Student: The target is a pyridoxamine 5'-phosphate oxidase N-terminal domain-containing protein from Chloroflexota.

Target sequence: MLLTAARRAYLDELHYAVIATVNANATIQQTVVWYLLDGDEIRFSVGANSVKVRNLQRNPTISVMIADGKRYLTLQGQATVETFDPELRRRLALRYLGPEGADAWLQRRPDAPRMSVRVRLEKAYGQGV

Starting minibinder: SEEEAQELEELRESPESKKAISDLLTGYNALQEYYRNNPEMTEEEFRQAMKQLLADFREAAKKAGVKGLDKVNFSFDEFDDDEQ

This is the structural model for those sequences.
Amino acid sequence: MLLTAARRAYLDELHYAVIATVNANATIQQTVVWYLLDGDEIRFSVGANSVKVRNLQRNPTISVMIADGKRYLTLQGQATVETFDPELRRRLALRYLGPEGADAWLQRRPDAPRMSVRVRLEKAYGQGV
Amino acid sequence: SEEEAQELEELRESPESKKAISDLLTGYNALQEYYRNNPEMTEEEFRQAMKQLLADFREAAKKAGVKGLDKVNFSFDEFDDDEQ
């Protein structure tokens, strides 16, 4: 229901996601991330010591917006912060950098530890998708 | 409050906010492509260019009065500025 064939095709196009998480003072933090659709879930990678990880651990409510000109799709749901998943990092690098770019990227050492995030979708709405 | 959350969602989905984010992503993509194609560019030079890109974006949004962007933080996946 939430992810029609058209919406899955849109999410499979190479876009960036702008996630929104809830700060302790009830304001919103927005962050641009690489994402992928894995089954019916959105997944992305984050720095372990980031504000967005602390936000999600306190309040798992998340909004994910993927915009491209006049088209957009907003996905809302609940996030689970998980330990680092090197396969997720590999898939994201391959998606956004291609095979050669991903090889170079994955040989780099991270500056800071990473975590994985999985979003269970509850609502979707958009325009042109 | 629910009213405040609704107003913030409306601001982040506005045409002005979406355009500003699209312009930032255009710059990010160009810088990523440059880094990938230019082996002489060091990782430190790339990170500094990313910091400058984000600083320029925040300044431009502030000068243009794009509401909602001055109330939220931005970070890139590989350059995480949300630890401030």

Tutor: Every structure and outcome here is predicted; nothing is measured.

Student: In the binder, Asp77 pairs with the backbone of target Val32 and forms a salt bridge with Arg114, while Glu83 touches target Asn49. What is the impact of D77N+E83D?

Tutor: Predicted binding strength increases, making this variant the incumbent, the design to build on. Asn77 only grazes target Ser45 and Arg114, but Asp83 hydrogen-bonds to target Gln29 and the Val51 backbone and forms a salt bridge with Lys52. The shorter acid may fit there better, though neither substitution is isolated.

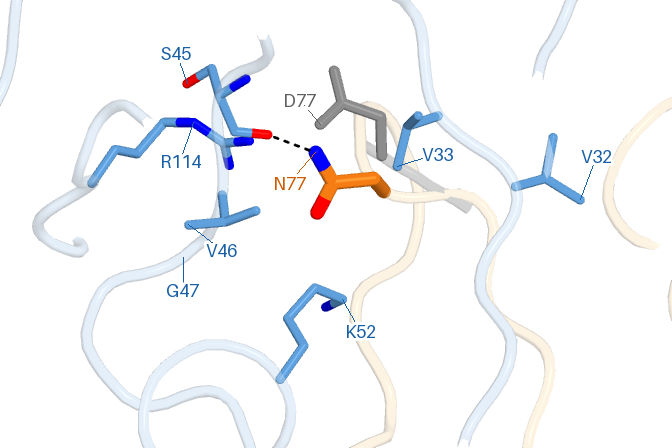
D77N near target Val32, Ser45 and Arg114, with the old side chain gray, the new one orange and target residues blue. In every panel, a dashed line is a polar contact in that particular model; the discussion ignores those that don't recur across predictions.

Student: How would you classify D83N, which neutralizes that partner of target Lys52?

Tutor: Strongly detrimental to predicted affinity, with no reliable placement of the binder. Asparagine is about the size of aspartate, so the lost charge probably matters.

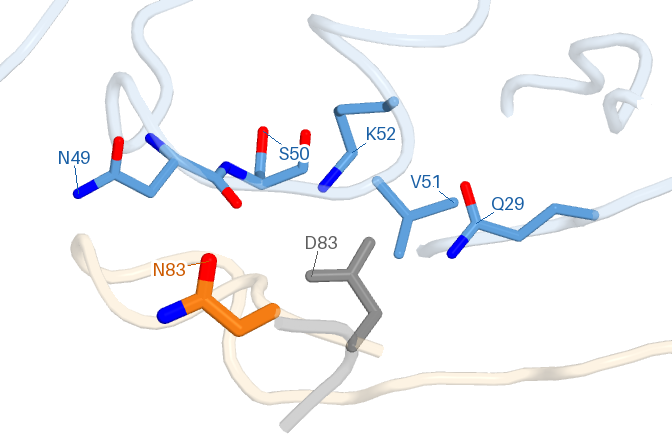
D83N beside target Gln29, Val51 and Lys52.

Student: Phe74, on the binder's strand, rests against target Val32. How does F74T change binding?

Tutor: It sharply erodes predicted binding, and the docking becomes uncertain. Threonine suits strands, but is probably too small and polar to replace the ring's packing.

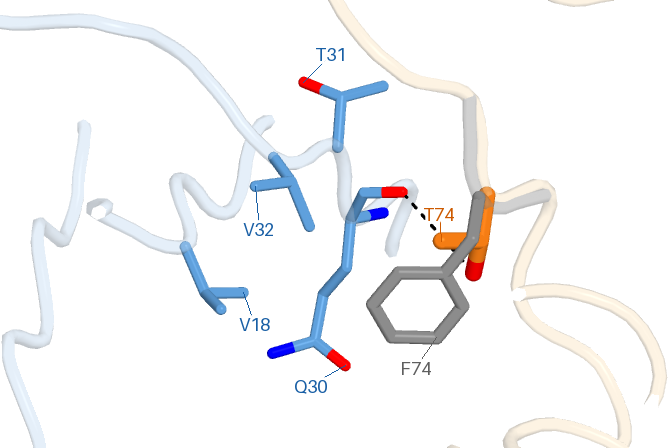
F74T near target Val18, Gln30 and Val32.

Student: Glu4, in the binder's first helix, hydrogen-bonds to target Asn59 and Thr61, and its terminal Gln84 brushes target Asn49 and Arg54. Any penalty from E4V+Q84R?

Tutor: Yes, a large predicted penalty, without a dependable complex. Valine's side chain cannot make those hydrogen bonds, and arginine might repel target Arg54. Either could be responsible.

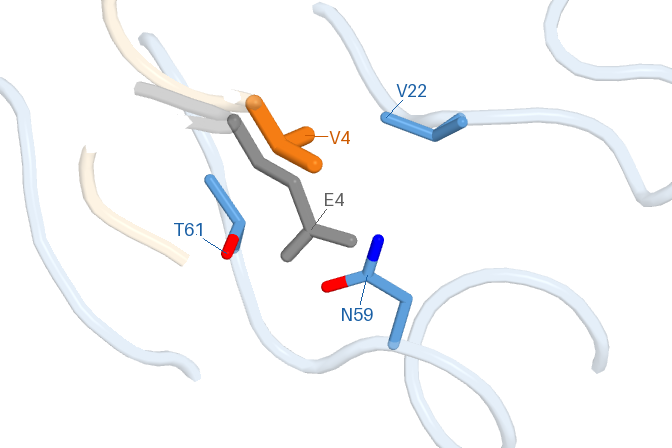
E4V near target Val22, Asn59 and Thr61.

Student: In the binder's second helix, Ile21 contacts target Val18 and Met65, and Ser22 hydrogen-bonds to the backbone of target Gly69. What does I21N+S22Y do?

Tutor: Computed binding strength decreases greatly, and no clear binding mode emerges. Asparagine may suit the nonpolar patch poorly, or tyrosine may crowd the target loop.

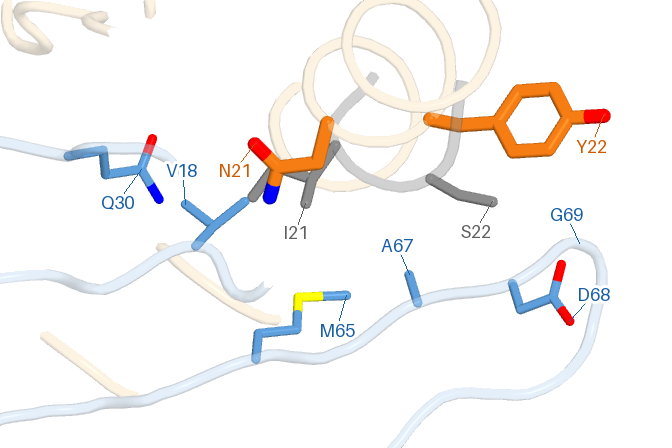
I21N+S22Y facing target Val18, Met65 and Gly69.

Student: Binder Leu8 lies on a target patch including Ala20, Val22 and Ile28. Binder Arg12 hydrogen-bonds to target Gln30, Ser63 and the Val18 backbone. Is L8K+R12G enhancing, neutral or detrimental?

Tutor: Severely detrimental in the prediction, which cannot position the binder reliably. Lysine brings charge to a greasy patch, while glycine removes arginine's bonds and may loosen the helix.

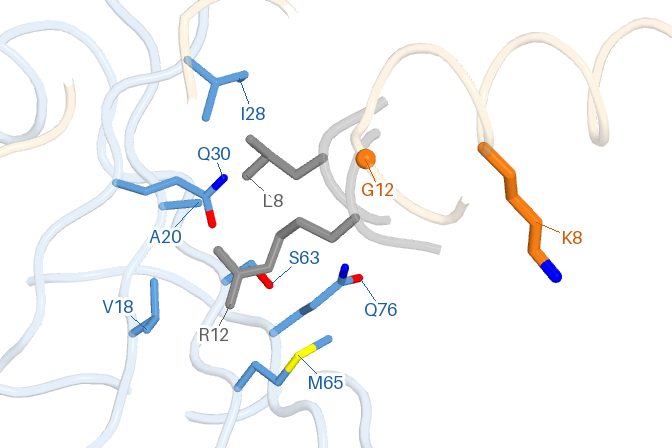
L8K+R12G laid onto the incumbent's pose, near target Ala20, Ile28, Gln30 and Ser63.

Student: R12N+D83F alters the same arginine and the binder's partner for target Lys52. How does binding respond?

Tutor: Expected binding erodes badly, leaving no trustworthy contacts to inspect. Asparagine is probably too short for arginine's network, and phenylalanine cannot form a salt bridge.

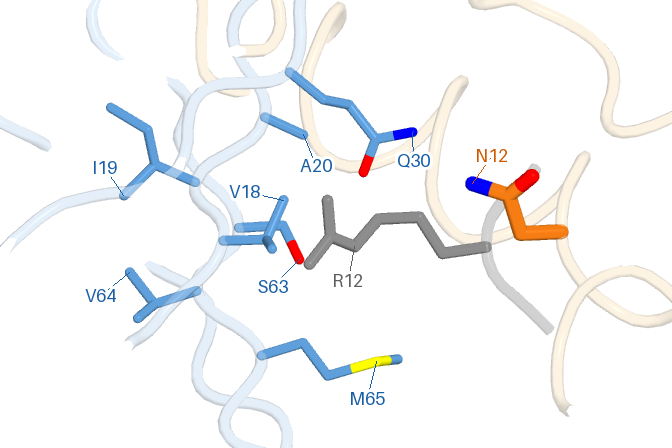
R12N laid onto the incumbent's pose, near target Val18, Gln30 and Ser63.

Student: Binder Ser17, in the second helix, has no steady target contact, and Val72, on the strand, touches target Gln30. Any penalty from S17M+V72M?

Tutor: None; it's a predicted bonus, and this variant becomes the incumbent. Met17 still has no steady contact, and Met72 only skims target Ile28 and Gln30. However, the binder shifts, and its Lys71 and Asn73 gain backbone hydrogen bonds with target Ile28. Longer strand pairing may explain the gain, though the contacts don't show which methionine brings it about.

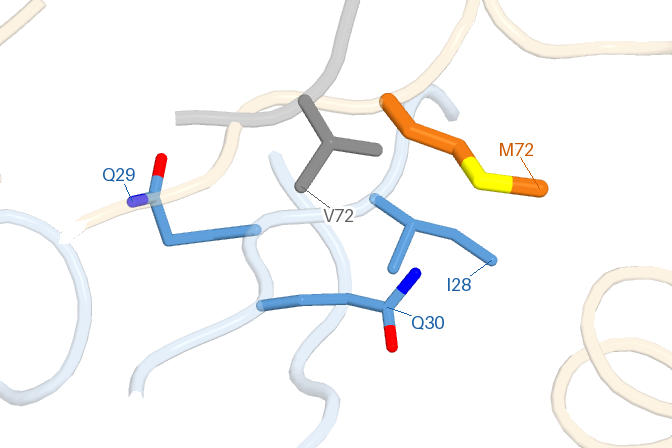
V72M beside target Ile28, Gln29 and Gln30.

Student: Binder Tyr28 leans on target Tyr16 and Val32, and Lys71 has that backbone bond. What is the impact of Y28I+K71L?

Tutor: Modelled binding strength decreases. The binder's Ile28 keeps target Tyr16 but loses Val32, and its Leu71 makes no steady contact. Less helix packing and shorter strand pairing could both contribute.

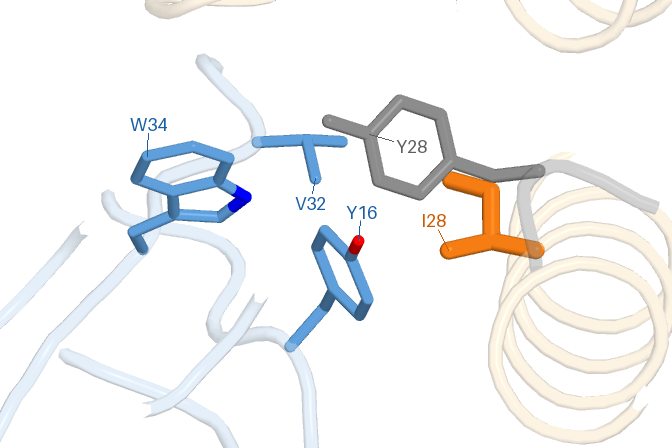
Y28I near target Tyr16, Val32 and Trp34.

Student: In the incumbent, Asn77 pairs with the backbone of target Val32 and hydrogen-bonds to target Lys52 and the Ser45 backbone. How would you classify K71R+N77F, which also changes the lysine paired with target Ile28?

Tutor: Highly detrimental to computed affinity, with the binder's position unresolved. Phenylalanine lacks asparagine's polar group and may crowd this site, though the arginine could contribute too.

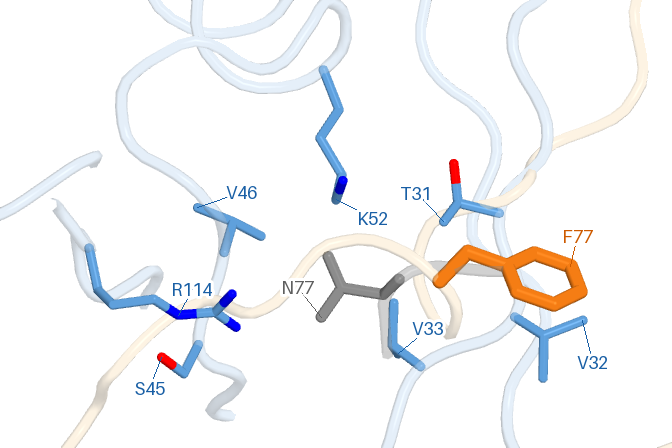
N77F laid onto the incumbent's pose, near target Val32, Ser45 and Lys52.

Student: Binder Leu25 nestles against target Tyr16, Val18 and Val32, while Phe79, in the binder's tail, has no steady target contact. How does L25I+F79R change binding?

Tutor: It erodes predicted binding heavily, and no convincing complex forms. Isoleucine branches nearer the backbone and may fit this helix poorly, or losing Phe79 may disturb the binder's own fold.

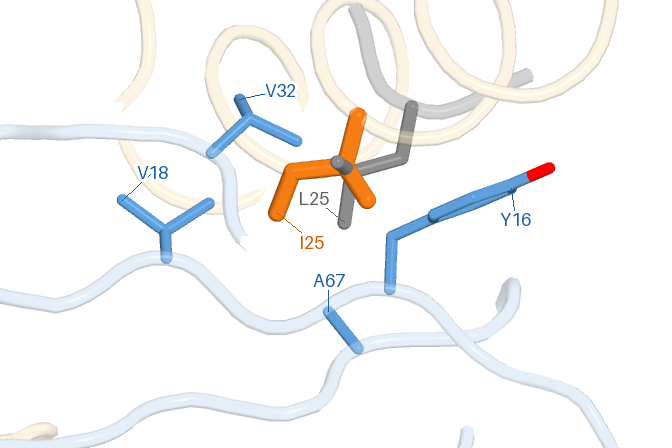
L25I laid onto the incumbent's pose, among target Tyr16, Val18 and Val32.

Student: Binder Tyr28 still contacts target Tyr16 and Val32, and the backbone of binder Glu78 hydrogen-bonds to target Arg109. Any penalty from Y28L+E78Y?

Tutor: Yes, a steep predicted penalty, with uncertain docking. Both variants that replace Tyr28 with an aliphatic residue lose ground, suggesting that its ring is useful, but each carries another substitution.

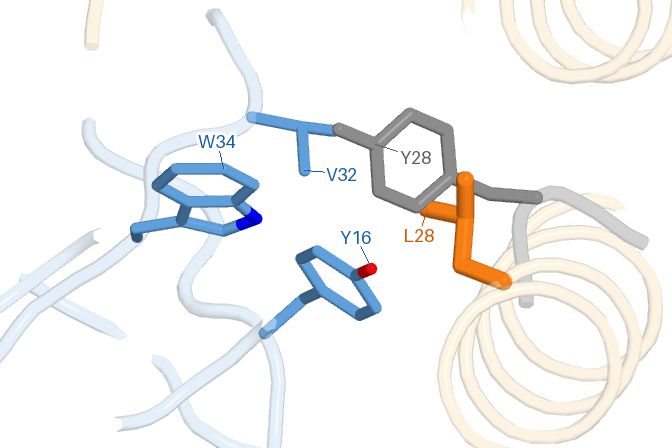
Y28L near target Tyr16, Val32 and Trp34.

Student: Binder Asp80 forms salt bridges with target Arg109 and Arg114, whereas its neighbor Phe79 has no regular partner. What does F79Y+D80T do?

Tutor: Expected binding strength decreases sharply, and the arrangement is unreliable. Losing the acid beside those arginines is a plausible cause, although the added tyrosine hydroxyl may also matter.

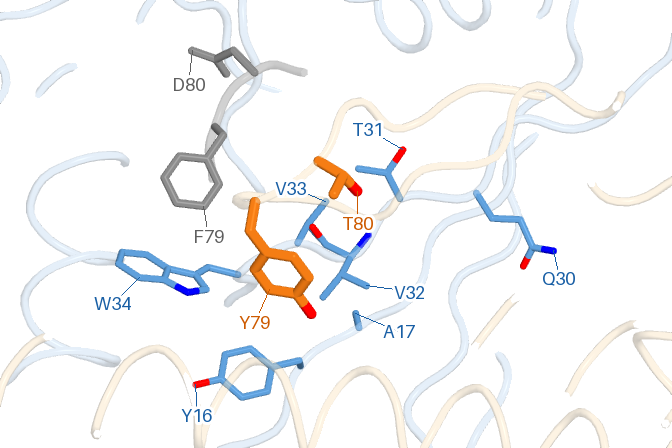
F79Y+D80T laid onto the incumbent's pose, near target Tyr16, Val32 and Trp34.

Student: Glu9, in the binder's first helix, hydrogen-bonds to target Gln76 and Tyr125. Is E9F enhancing, neutral or detrimental?

Tutor: Strongly enhancing for predicted affinity, so this variant is the new incumbent. Phe9 covers target Ala20, Val22, Ile28, Thr61, Ile62 and Ser63, while binder Leu8 trades target Ala20 for Ala26. Burying this largely nonpolar strand surface under a ring probably outweighs the lost hydrogen bonds, for which water competes anyway.

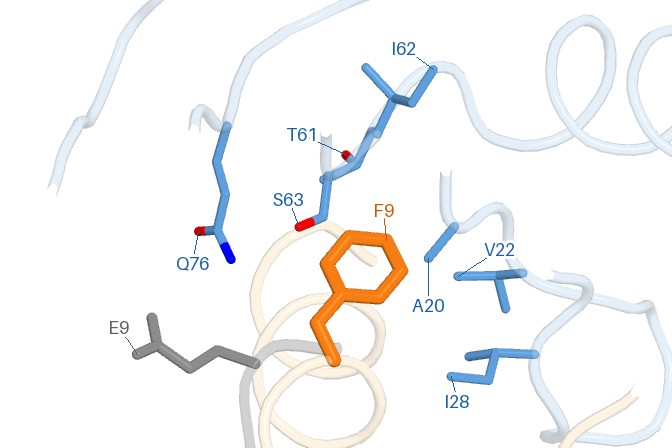
E9F near target Ala20, Val22, Ile28 and Gln76.

Student: Binder Arg12 retains its hydrogen bonds to target Val18, Gln30 and Ser63, and Asp83 its salt bridge to target Lys52. How does R12F+D83E change binding?

Tutor: It erodes modelled binding. Phe12 lies against target Ala20, Gln30, Ser63 and Met65 without those hydrogen bonds, and Glu83 has no steady contact. Packing alone may not replace arginine, and the acid's length may matter alongside its charge.

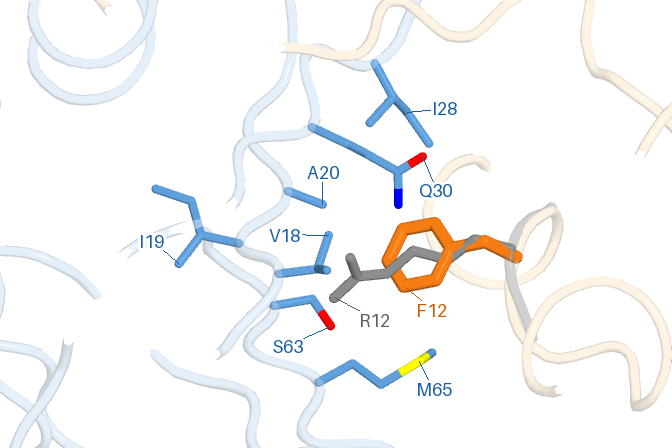
R12F near target Ala20, Gln30, Ser63 and Met65.

Student: Any penalty from R12F+N77D, replacing that arginine and the asparagine bonded to target Val32, Ser45 and Lys52?

Tutor: Yes, a large computed penalty. Phe12 again offers only packing. Asp77 keeps the backbone pairing and forms salt bridges with target Lys52 and Arg114, but loses the bond to Ser45. Alongside Phe12, Asp77 thus appears costlier than Glu83, which the contacts don't fully explain.

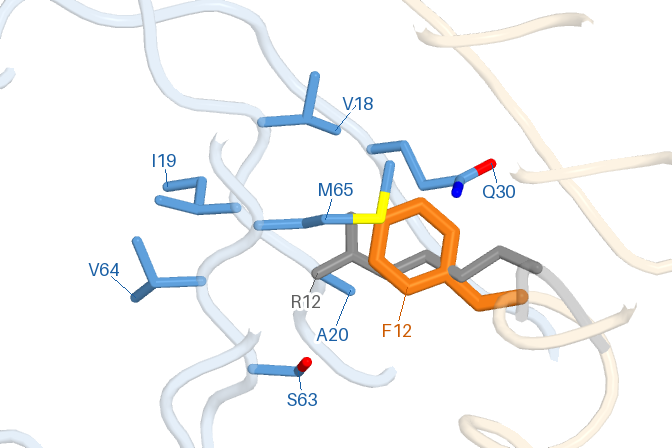
R12F near target Val18, Ala20, Gln30 and Met65.

Student: Which design ranks highest overall?

Tutor: The one carrying E9F+S17M+V72M+D77N+E83D, predicted to bind far better than the start.

Its sequence: SEEEAQELFELRESPEMKKAISDLLTGYNALQEYYRNNPEMTEEEFRQAMKQLLADFREAAKKAGVKGLDKMNFSFNEFDDDDQ

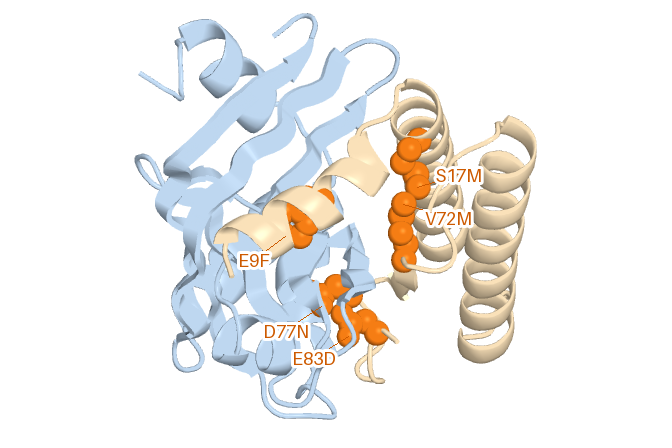
The whole final complex, with the target pale blue, the binder pale orange and side chains that differ from the start as orange spheres.

Student: What does this target want from a binder?

Tutor: On the binder's first helix, the predictions favor an aromatic ring at position 9 over target Ala20, Val22 and Ile28, with leucine at 8 beside it and arginine at 12 bonding to target Val18, Gln30 and Ser63. On the second helix, they favor hydrophobic Ile21, Leu25 and Tyr28 across target Met65, Val18, Val32 and Tyr16, with a small polar residue at 22.

They also favor backbone pairing from binder positions 71 to 77 along target Ile28 to Val32, with phenylalanine at 74 and asparagine at 77. In the binder's tail, aspartate at 83 suits target Lys52.

The clearest things to avoid are replacing the ring at 74 with a small polar residue and neutralizing 83. Variants that remove binder Arg12 consistently rank lower too. Only positions 9, 74 and 83 are isolated by single substitutions, so the other preferences are more tentative.